# Changing an antibody Fv against an Acinetobacter GspH/FimT family protein

Target, an Acinetobacter GspH/FimT family protein: MQKQEFRSIHPMIQQHISYARSQALARRTTVVICSSESFVQCEKNKWHKGMIIFTDRNKNKQIDDGELILLKTEKKINYGSLTWIGSASSRDVITLQGDTGLPRGSPGSFYYCGHHNFDNNTRYKIGRMATLNKETTEKC

Starting Fv, with heavy (HC) and light (LC) chains each numbered sequentially: VH: QVQLQHSGGGLEQPGGSLRISCAASGFTISNSYMSWVRQAPGKGLQWVSTIASYSDITHYADSVRGRFTVSRDTSKNMVYLQMNSLRVEDTALYYCVKYDNNDDFWGQGTLVTVSS VL: DIQMTQSPATLSVSPGETVTLSCRASQSTDASPAWYRHKAGQAPMILVSGDGILASGAPARFSGSGYGTEFTLTITSLQSEDFAVYYCLQDFSESQTFGQGTKVEVK

Structure prediction before any mutation:
Amino acid sequence: MQKQEFRSIHPMIQQHISYARSQALARRTTVVICSSESFVQCEKNKWHKGMIIFTDRNKNKQIDDGELILLKTEKKINYGSLTWIGSASSRDVITLQGDTGLPRGSPGSFYYCGHHNFDNNTRYKIGRMATLNKETTEKC
Amino acid sequence: QVQLQHSGGGLEQPGGSLRISCAASGFTISNSYMSWVRQAPGKGLQWVSTIASYSDITHYADSVRGRFTVSRDTSKNMVYLQMNSLRVEDTALYYCVKYDNNDDFWGQGTLVTVSS
Amino acid sequence: DIQMTQSPATLSVSPGETVTLSCRASQSTDASPAWYRHKAGQAPMILVSGDGILASGAPARFSGSGYGTEFTLTITSLQSEDFAVYYCLQDFSESQTFGQGTKVEVK
């Protein structure tokens, strides 16, 4: 079960980044990925429960009138944790720009940390070109 | 409203140790990125360390890595900076800082003086 | 590591003027810097966030711009509280780098 959960993390992150980038370009507007368990607004540190992707035309990183929730993804992470560690201006969210489809700067990394001496704790770094690179990590 | 209250500053000798603290109110420390930033007399701002929200992941400036440790106590809503092997160049006003997405909040700072 | 170099070191101006402060990164970065005003005897105040958004509580006369290695803070119609030291901050998820500061003083 933990190996299956671990293996699901990389494709999930990749799919959400690719989708958000596509939507930002197609709509020519900022698109935000954030964690949520309610699926109606961003909620801090809920990546283990789910995430939403929405349009953010005024760039305030909140869902306002006239902004659309484009995707809601339920995720139940039971054998570890999933944490986002971002830049100071984007601590809790990932932003894709409408003109480039790229993040503003180097947005940060996801960390999957397993329970019970899991020895494949993994950092998923999102680069400025919206690329996703993974590496094992001692930071958990 | 967000408030950050400093304590623990003072005078220490080179090679000594000191712990400074930042008490938070108006928010939960475990949900926030917190940093220490310092300013030596007559100098600019210098980042010291960050402790990430929701985790024990920490980052340090090269000048303090291996000597300083940032930590938090969620039951007391406190952030700490343990400073070991102090050097004269560590003399500064130390701020704790809470980050939000578009804003940050700074404490008033606490003075640490390292001199023989 | 990336160095952030601010220019000028000191700027002498009169109230009501429009000024532009510069911040240069030693290599191209993926992020815009945040900008701070630091008045003597007070904690620093964020003016513009790293994604170019005016911080809540910052006056509308402040704006940030730039890409790559060259970034600017513009202050239109300088007020008395704007005579202070200004810092740019390049904030990576794993490290932060401040510029050395620009002092804005009354002419």

All structures and outcomes here are computed predictions, untested by experiment.

## 1. LC Asp51 and Gln96

This mutant has alanine in place of LC Asp51, which salt-bridges target Lys61 and packs against Arg104, and lysine in place of LC Gln96, which grazes target Arg91. Is my colleague right to expect poorer binding than the starting design's?

Prediction: Yes, binding weakens, and no reliable pose emerges. Removing an acid and adding a base probably suits this positively charged surface poorly, though the two effects cannot be separated.

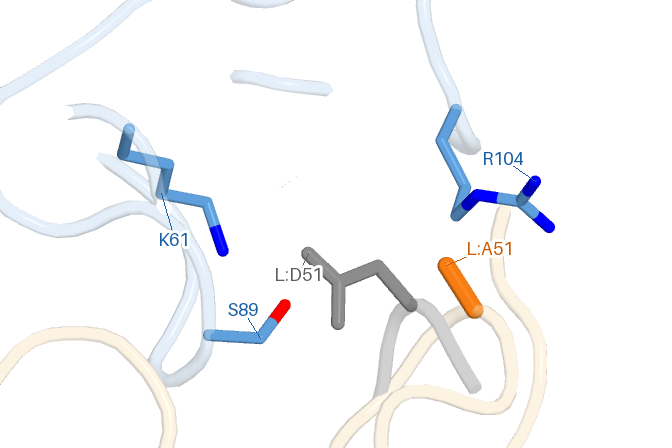
Alanine (orange) replaces LC Asp51 (gray), overlaid on the earlier pose near target Lys61, Ser89 and Arg104 (blue). The close-ups each come from a single predicted structure, whose polar contacts are dashed; the text counts only contacts that most of the models share.

## 2. LC Asp30

Tyrosine goes in place of LC Asp30, which rests against target Arg128. Does predicted binding go up, down or stay flat?

Prediction: Down. The mutant's placement is uncertain, so contacts cannot explain the drop. The ring may fit poorly in the starting arrangement.

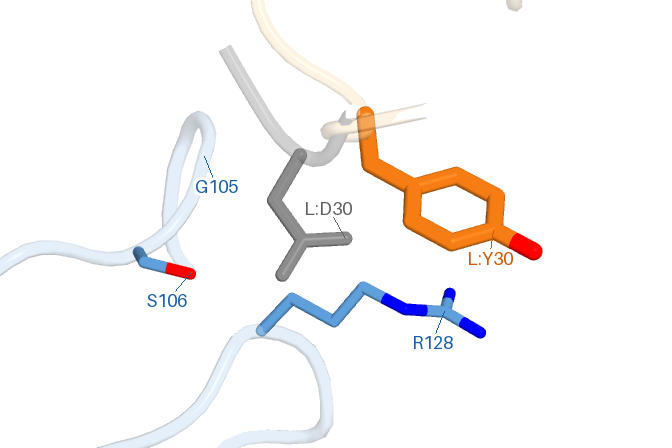
Tyrosine replaces LC Asp30, overlaid on the earlier pose near target Gly105, Ser106 and Arg128.

## 3. LC Ser93

LC Ser93 lies against target Gly86. True or false: tryptophan in its place strengthens predicted binding.

Prediction: False; binding gets weaker, with no dependable pose. As the Fv currently sits, there may be too little room for so large a side chain.

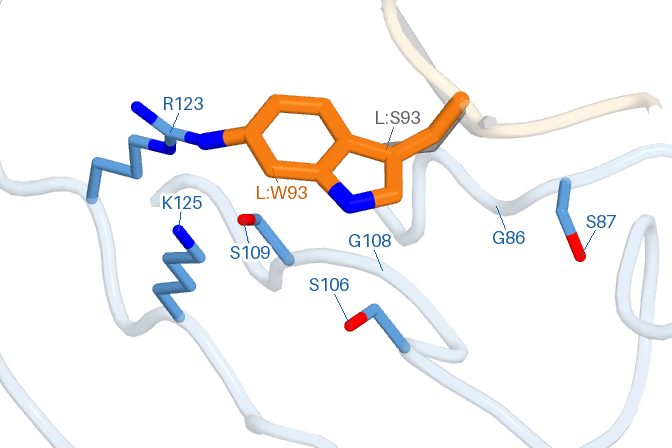
Tryptophan replaces LC Ser93 near target Gly86, Ser87, Ser106 and Lys125.

## 4. LC Asp51

Serine alone goes in place of LC Asp51, the partner of target Lys61 and neighbor of Arg104. Is this expected to be a worse binder than the starting design?

Prediction: Yes, it binds worse, and its position is unresolved. Serine is polar but cannot form a salt bridge, which suggests that the charge matters here.

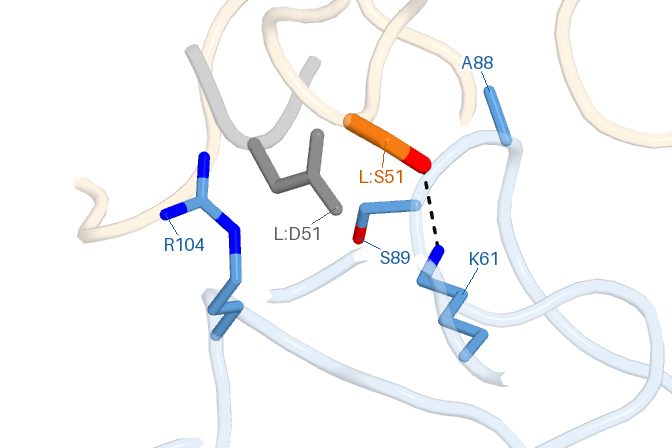
Serine replaces LC Asp51 near target Lys61, Ser89 and Arg104.

## 5. LC Gly50

Arginine goes in place of LC Gly50, which just brushes target Ser89. Is the mutant predicted to bind more tightly than the starting design?

Prediction: Yes, more tightly. Arg50 packs against target Ala88 and Ser89 and makes a backbone hydrogen bond with Arg104. The pose shifts: HC Tyr33 gains contacts with target Ser87 and Ala88 while losing Ile85 and its hydrogen bonds to Trp84 and Arg91. The added packing and new seating apparently outweigh the like charge of nearby target Arg91. This becomes the best design so far.

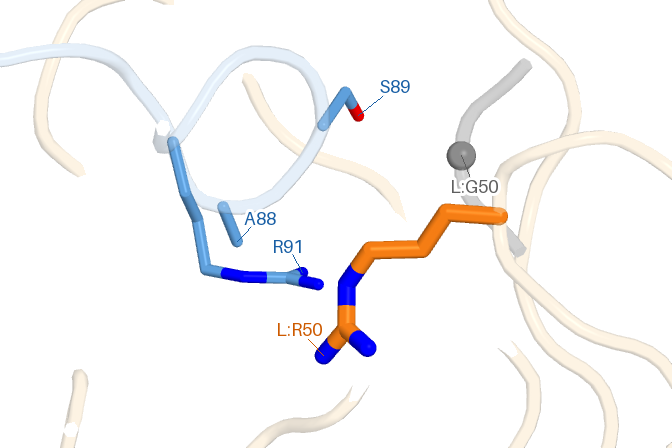
Arginine replaces LC Gly50 near target Ala88, Ser89 and Arg91.

## 6. HC Ser55

Isoleucine goes in place of HC Ser55, which only skims target Ile85. My colleague expects poorer binding than with the best design so far; do you agree?

Prediction: Yes, binding is far weaker, and no trustworthy pose remains. The faint original contact does not explain this; a branched side chain might crowd the interface or distort the loop.

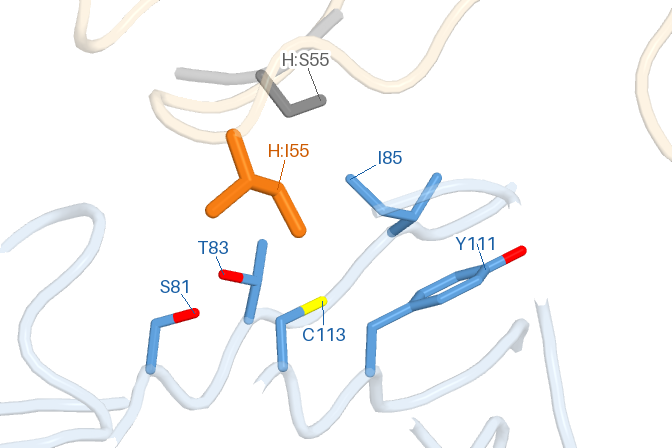
Isoleucine replaces HC Ser55 near target Thr83, Ile85 and Tyr111.

## 7. LC Asp51

Glutamate goes in place of LC Asp51, which now salt-bridges both target Lys61 and Arg104. Up, down or flat for predicted binding?

Prediction: Flat. Glu51 keeps both bridges, and LC Ser28 gains a backbone hydrogen bond with target Arg128. Given the alanine and serine mutants, charge seems more important than length. Asp51 stays.

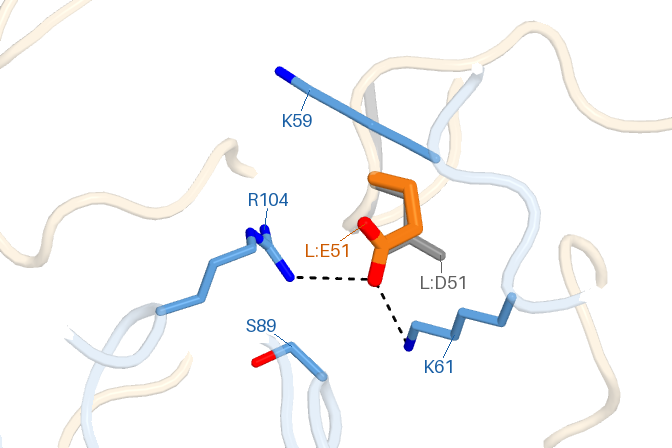
Glutamate replaces LC Asp51 near target Lys61 and Arg104.

## 8. LC Ser32

LC Ser32 has only slight contact with target Arg104. True or false: glutamate in its place strengthens predicted binding.

Prediction: False; binding gets much weaker, and the mutant cannot be placed with confidence. The cause is unclear, but a nearby arginine evidently does not guarantee that an acid helps.

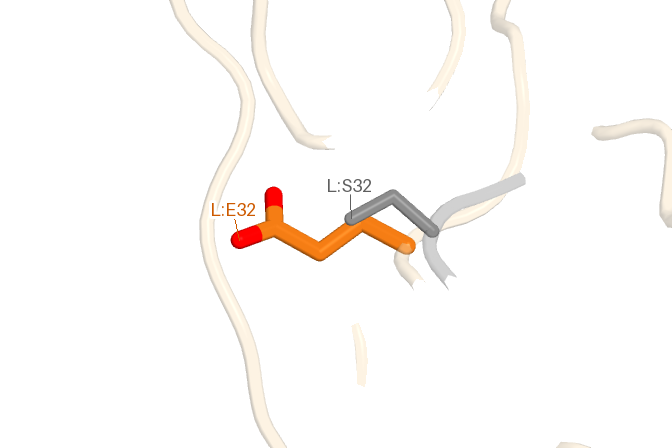
Glutamate replaces LC Ser32, overlaid on the earlier pose, with no target residue close enough to draw.

## 9. LC Asp91

Glutamate goes in place of LC Asp91, which packs against target Ala88 and hydrogen-bonds to both Ala88 and Ser89. Is the mutant expected to bind worse than the best design so far?

Prediction: No, about the same. Glu91 keeps the Ala88 contacts but loses Ser89. LC Thr29 also loses its backbone bond with target Gly105, and LC Phe92 leaves Arg128. These contacts seem individually dispensable, but Asp91 is retained.

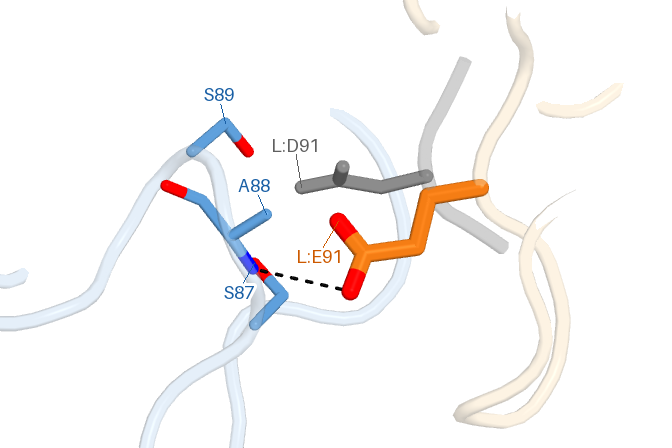
Glutamate replaces LC Asp91 near target Ser87, Ala88 and Ser89.

## 10. HC Tyr99 and LC Asp30

Glutamate goes in place of HC Tyr99, which packs against target Ala88 and Arg91. Tyrosine goes in place of LC Asp30, now only loosely touching target Gln97 and Pro103 through Gly105. Is predicted binding tighter than with the best design so far?

Prediction: Yes, tighter. Glu99 salt-bridges target Arg91, and Tyr30 bonds backbone to backbone with Gly105. HC Asp100 gains a bridge to target Lys44 and LC Ile53 meets Lys59, while HC Tyr33 leaves Ser87 and Ala88. Charge pairing with Arg91 is a plausible cause, but neither change is isolated, and Tyr30 alone was unfavorable in the starting design. Both are carried forward.

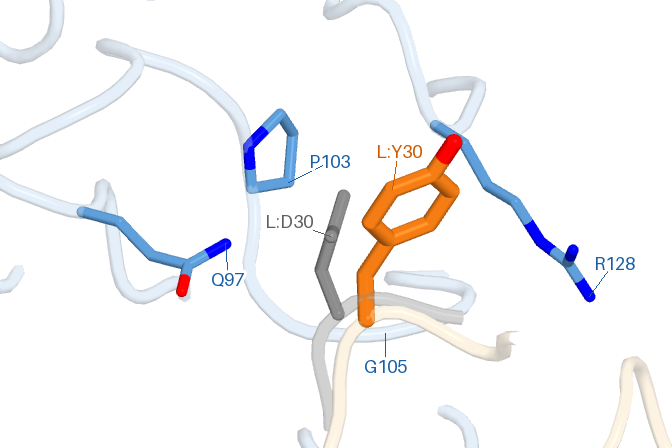
Tyrosine replaces LC Asp30 near target Gln97, Pro103, Gly105 and Arg128.

## 11. LC Arg50 and Phe92

Isoleucine goes in place of LC Arg50, which rests on target Ala88, and tyrosine in place of LC Phe92, which rests on target Arg128. Is my colleague right to expect poorer binding than with the best design so far?

Prediction: Yes, much poorer, with no convincing pose. Losing the arginine that helped earlier may be responsible, though tyrosine's added hydroxyl could also interfere.

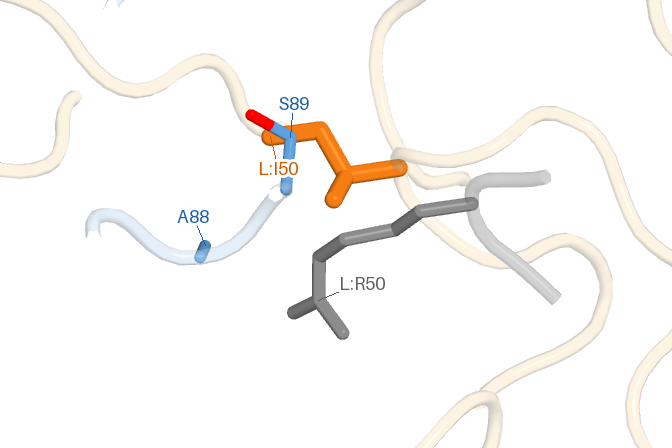
Isoleucine replaces LC Arg50 near target Ala88 and Ser89.

## 12. LC Ser93

Tryptophan goes in place of LC Ser93, which now makes a backbone hydrogen bond with target Ser106. Is predicted binding up, down or flat?

Prediction: Up, by a large margin. Trp93 keeps that bond and packs against target Ser106, Pro107, Lys125, Gly127 and Arg128. LC Tyr30 gains contact with Arg128 and LC Asp91 bonds to the Ser89 backbone, though the recent contacts with target Lys44 and Lys59 disappear.

The broad ring suits a surface of proline, glycine and the hydrocarbon stems of basic side chains. The same change weakened predicted binding in mutant 3, so the intervening changes probably bring this patch within reach. Trp93 is kept.

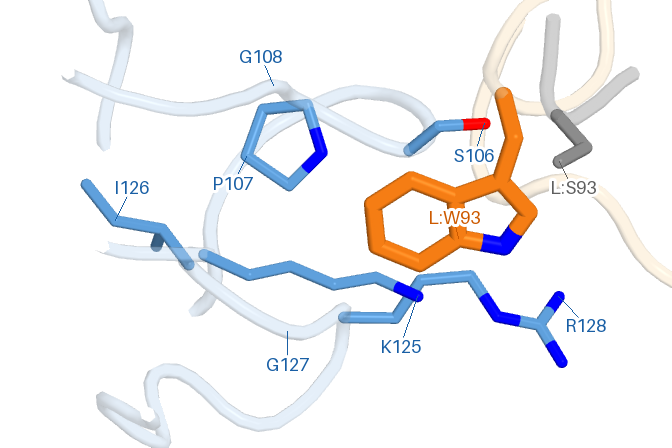
Tryptophan replaces LC Ser93 near target Ser106, Pro107, Lys125, Gly127 and Arg128.

## 13. HC Tyr33 and Ile57

Phenylalanine goes in place of HC Tyr33, which hydrogen-bonds to the target Gly86 backbone and packs against Arg91. Proline goes in place of HC Ile57, which contacts target Ile85, Tyr111 and Lys139. True or false: predicted binding strengthens.

Prediction: False; it gets far weaker. The Fv adopts a different pose, with Phe33 against target Gln2, Lys3, Phe6 and Phe118, and Pro57 making no stable contact. Losing the hydroxyl, losing isoleucine's packing or stiffening the loop could each be responsible.

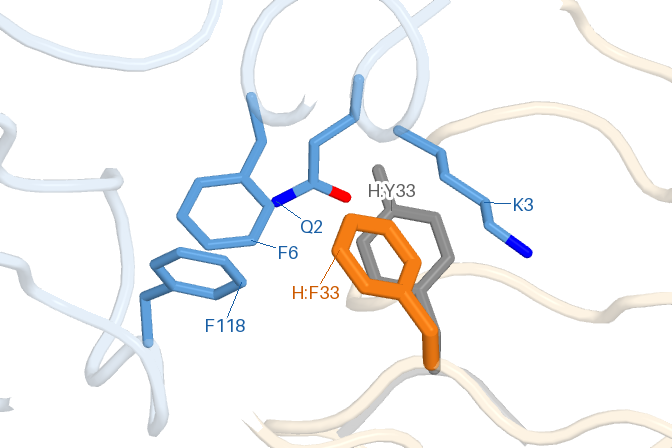
Phenylalanine replaces HC Tyr33 near target Gln2, Lys3, Phe6 and Phe118, with the old binder overlaid on the new pose.

## 14. HC Glu99 and LC Thr29

Methionine goes in place of HC Glu99, which salt-bridges target Arg91, and serine in place of LC Thr29, which grazes target Gly105, Ser106 and Arg128. Is this expected to be a worse binder than the best design so far?

Prediction: Yes, worse. Met99 only brushes Arg91, Ser29 keeps the same light contacts, and LC Asp91 stops packing against target Ser89. The lost salt bridge is the likeliest cause, although serine may contribute.

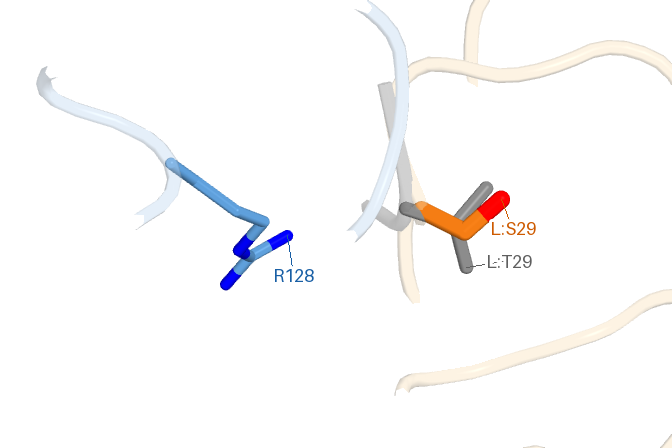
Serine replaces LC Thr29 near target Arg128.

## 15. HC Tyr54 and LC Asp91

Lysine goes in place of HC Tyr54, which packs against target Lys44 and Asn45. Tyrosine goes in place of LC Asp91, which hydrogen-bonds to target Ser87 and Ser89 and packs against Ala88 and Ser89. Is predicted binding tighter than with the best design so far?

Prediction: No, far less tight. The pose shifts, leaving Lys54 without a lasting contact and Tyr91 against target Ala26. LC Arg50, Trp93 and Gln96 lose contacts with target Arg104, Ser106 and Ala88, respectively. Repulsion from target Lys44, crowding by tyrosine or both may be to blame.

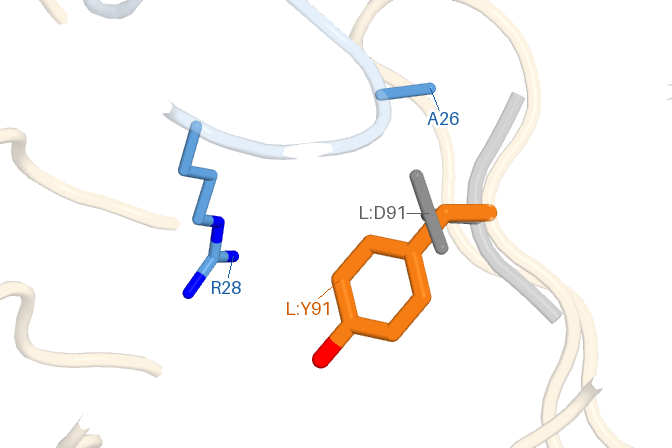
Tyrosine replaces LC Asp91 near target Ala26 and Arg28, with the old binder overlaid on the new pose.

## What does this target want from a binder?

The best design overall is mutant 12, carrying HC Glu99 and LC Tyr30, Arg50 and Trp93. It is predicted to bind far better than the starting design, through a confidently modelled interface.

Its sequence: VH: QVQLQHSGGGLEQPGGSLRISCAASGFTISNSYMSWVRQAPGKGLQWVSTIASYSDITHYADSVRGRFTVSRDTSKNMVYLQMNSLRVEDTALYYCVKEDNNDDFWGQGTLVTVSS VL: DIQMTQSPATLSVSPGETVTLSCRASQSTYASPAWYRHKAGQAPMILVSRDGILASGAPARFSGSGYGTEFTLTITSLQSEDFAVYYCLQDFWESQTFGQGTKVEVK

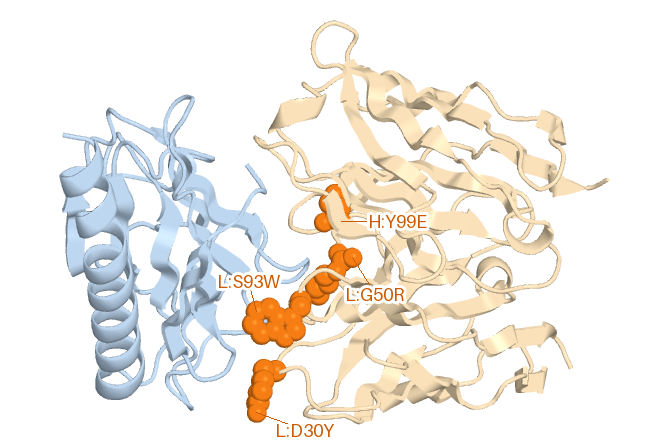
The final complex shows the target in pale blue, the binder in pale orange and the changed side chains as orange spheres.

The predictions favor acids placed to meet the target's basic residues: aspartate or glutamate at LC 51 for Lys61 and Arg104, and probably glutamate at HC 99 for Arg91. LC Glu94 pairs with target Arg123, though it is never varied. Along target Ser87 to Ser89, they favor arginine at LC 50 and accept either acid at LC 91. Tryptophan at LC 93 gives the largest predicted gain, covering the patch around target Pro107 and Gly127, but only with the earlier changes present.

They also favor keeping HC Tyr33 by target Gly86 and Arg91, HC Tyr54 by Lys44, HC Ile57 by Ile85 and Tyr111, and LC Phe92 by Arg128, though this evidence comes from paired changes. They disfavor neutralizing LC 51, isoleucine at HC 55 and glutamate at LC 32: even a serine with little target contact may be hard to replace.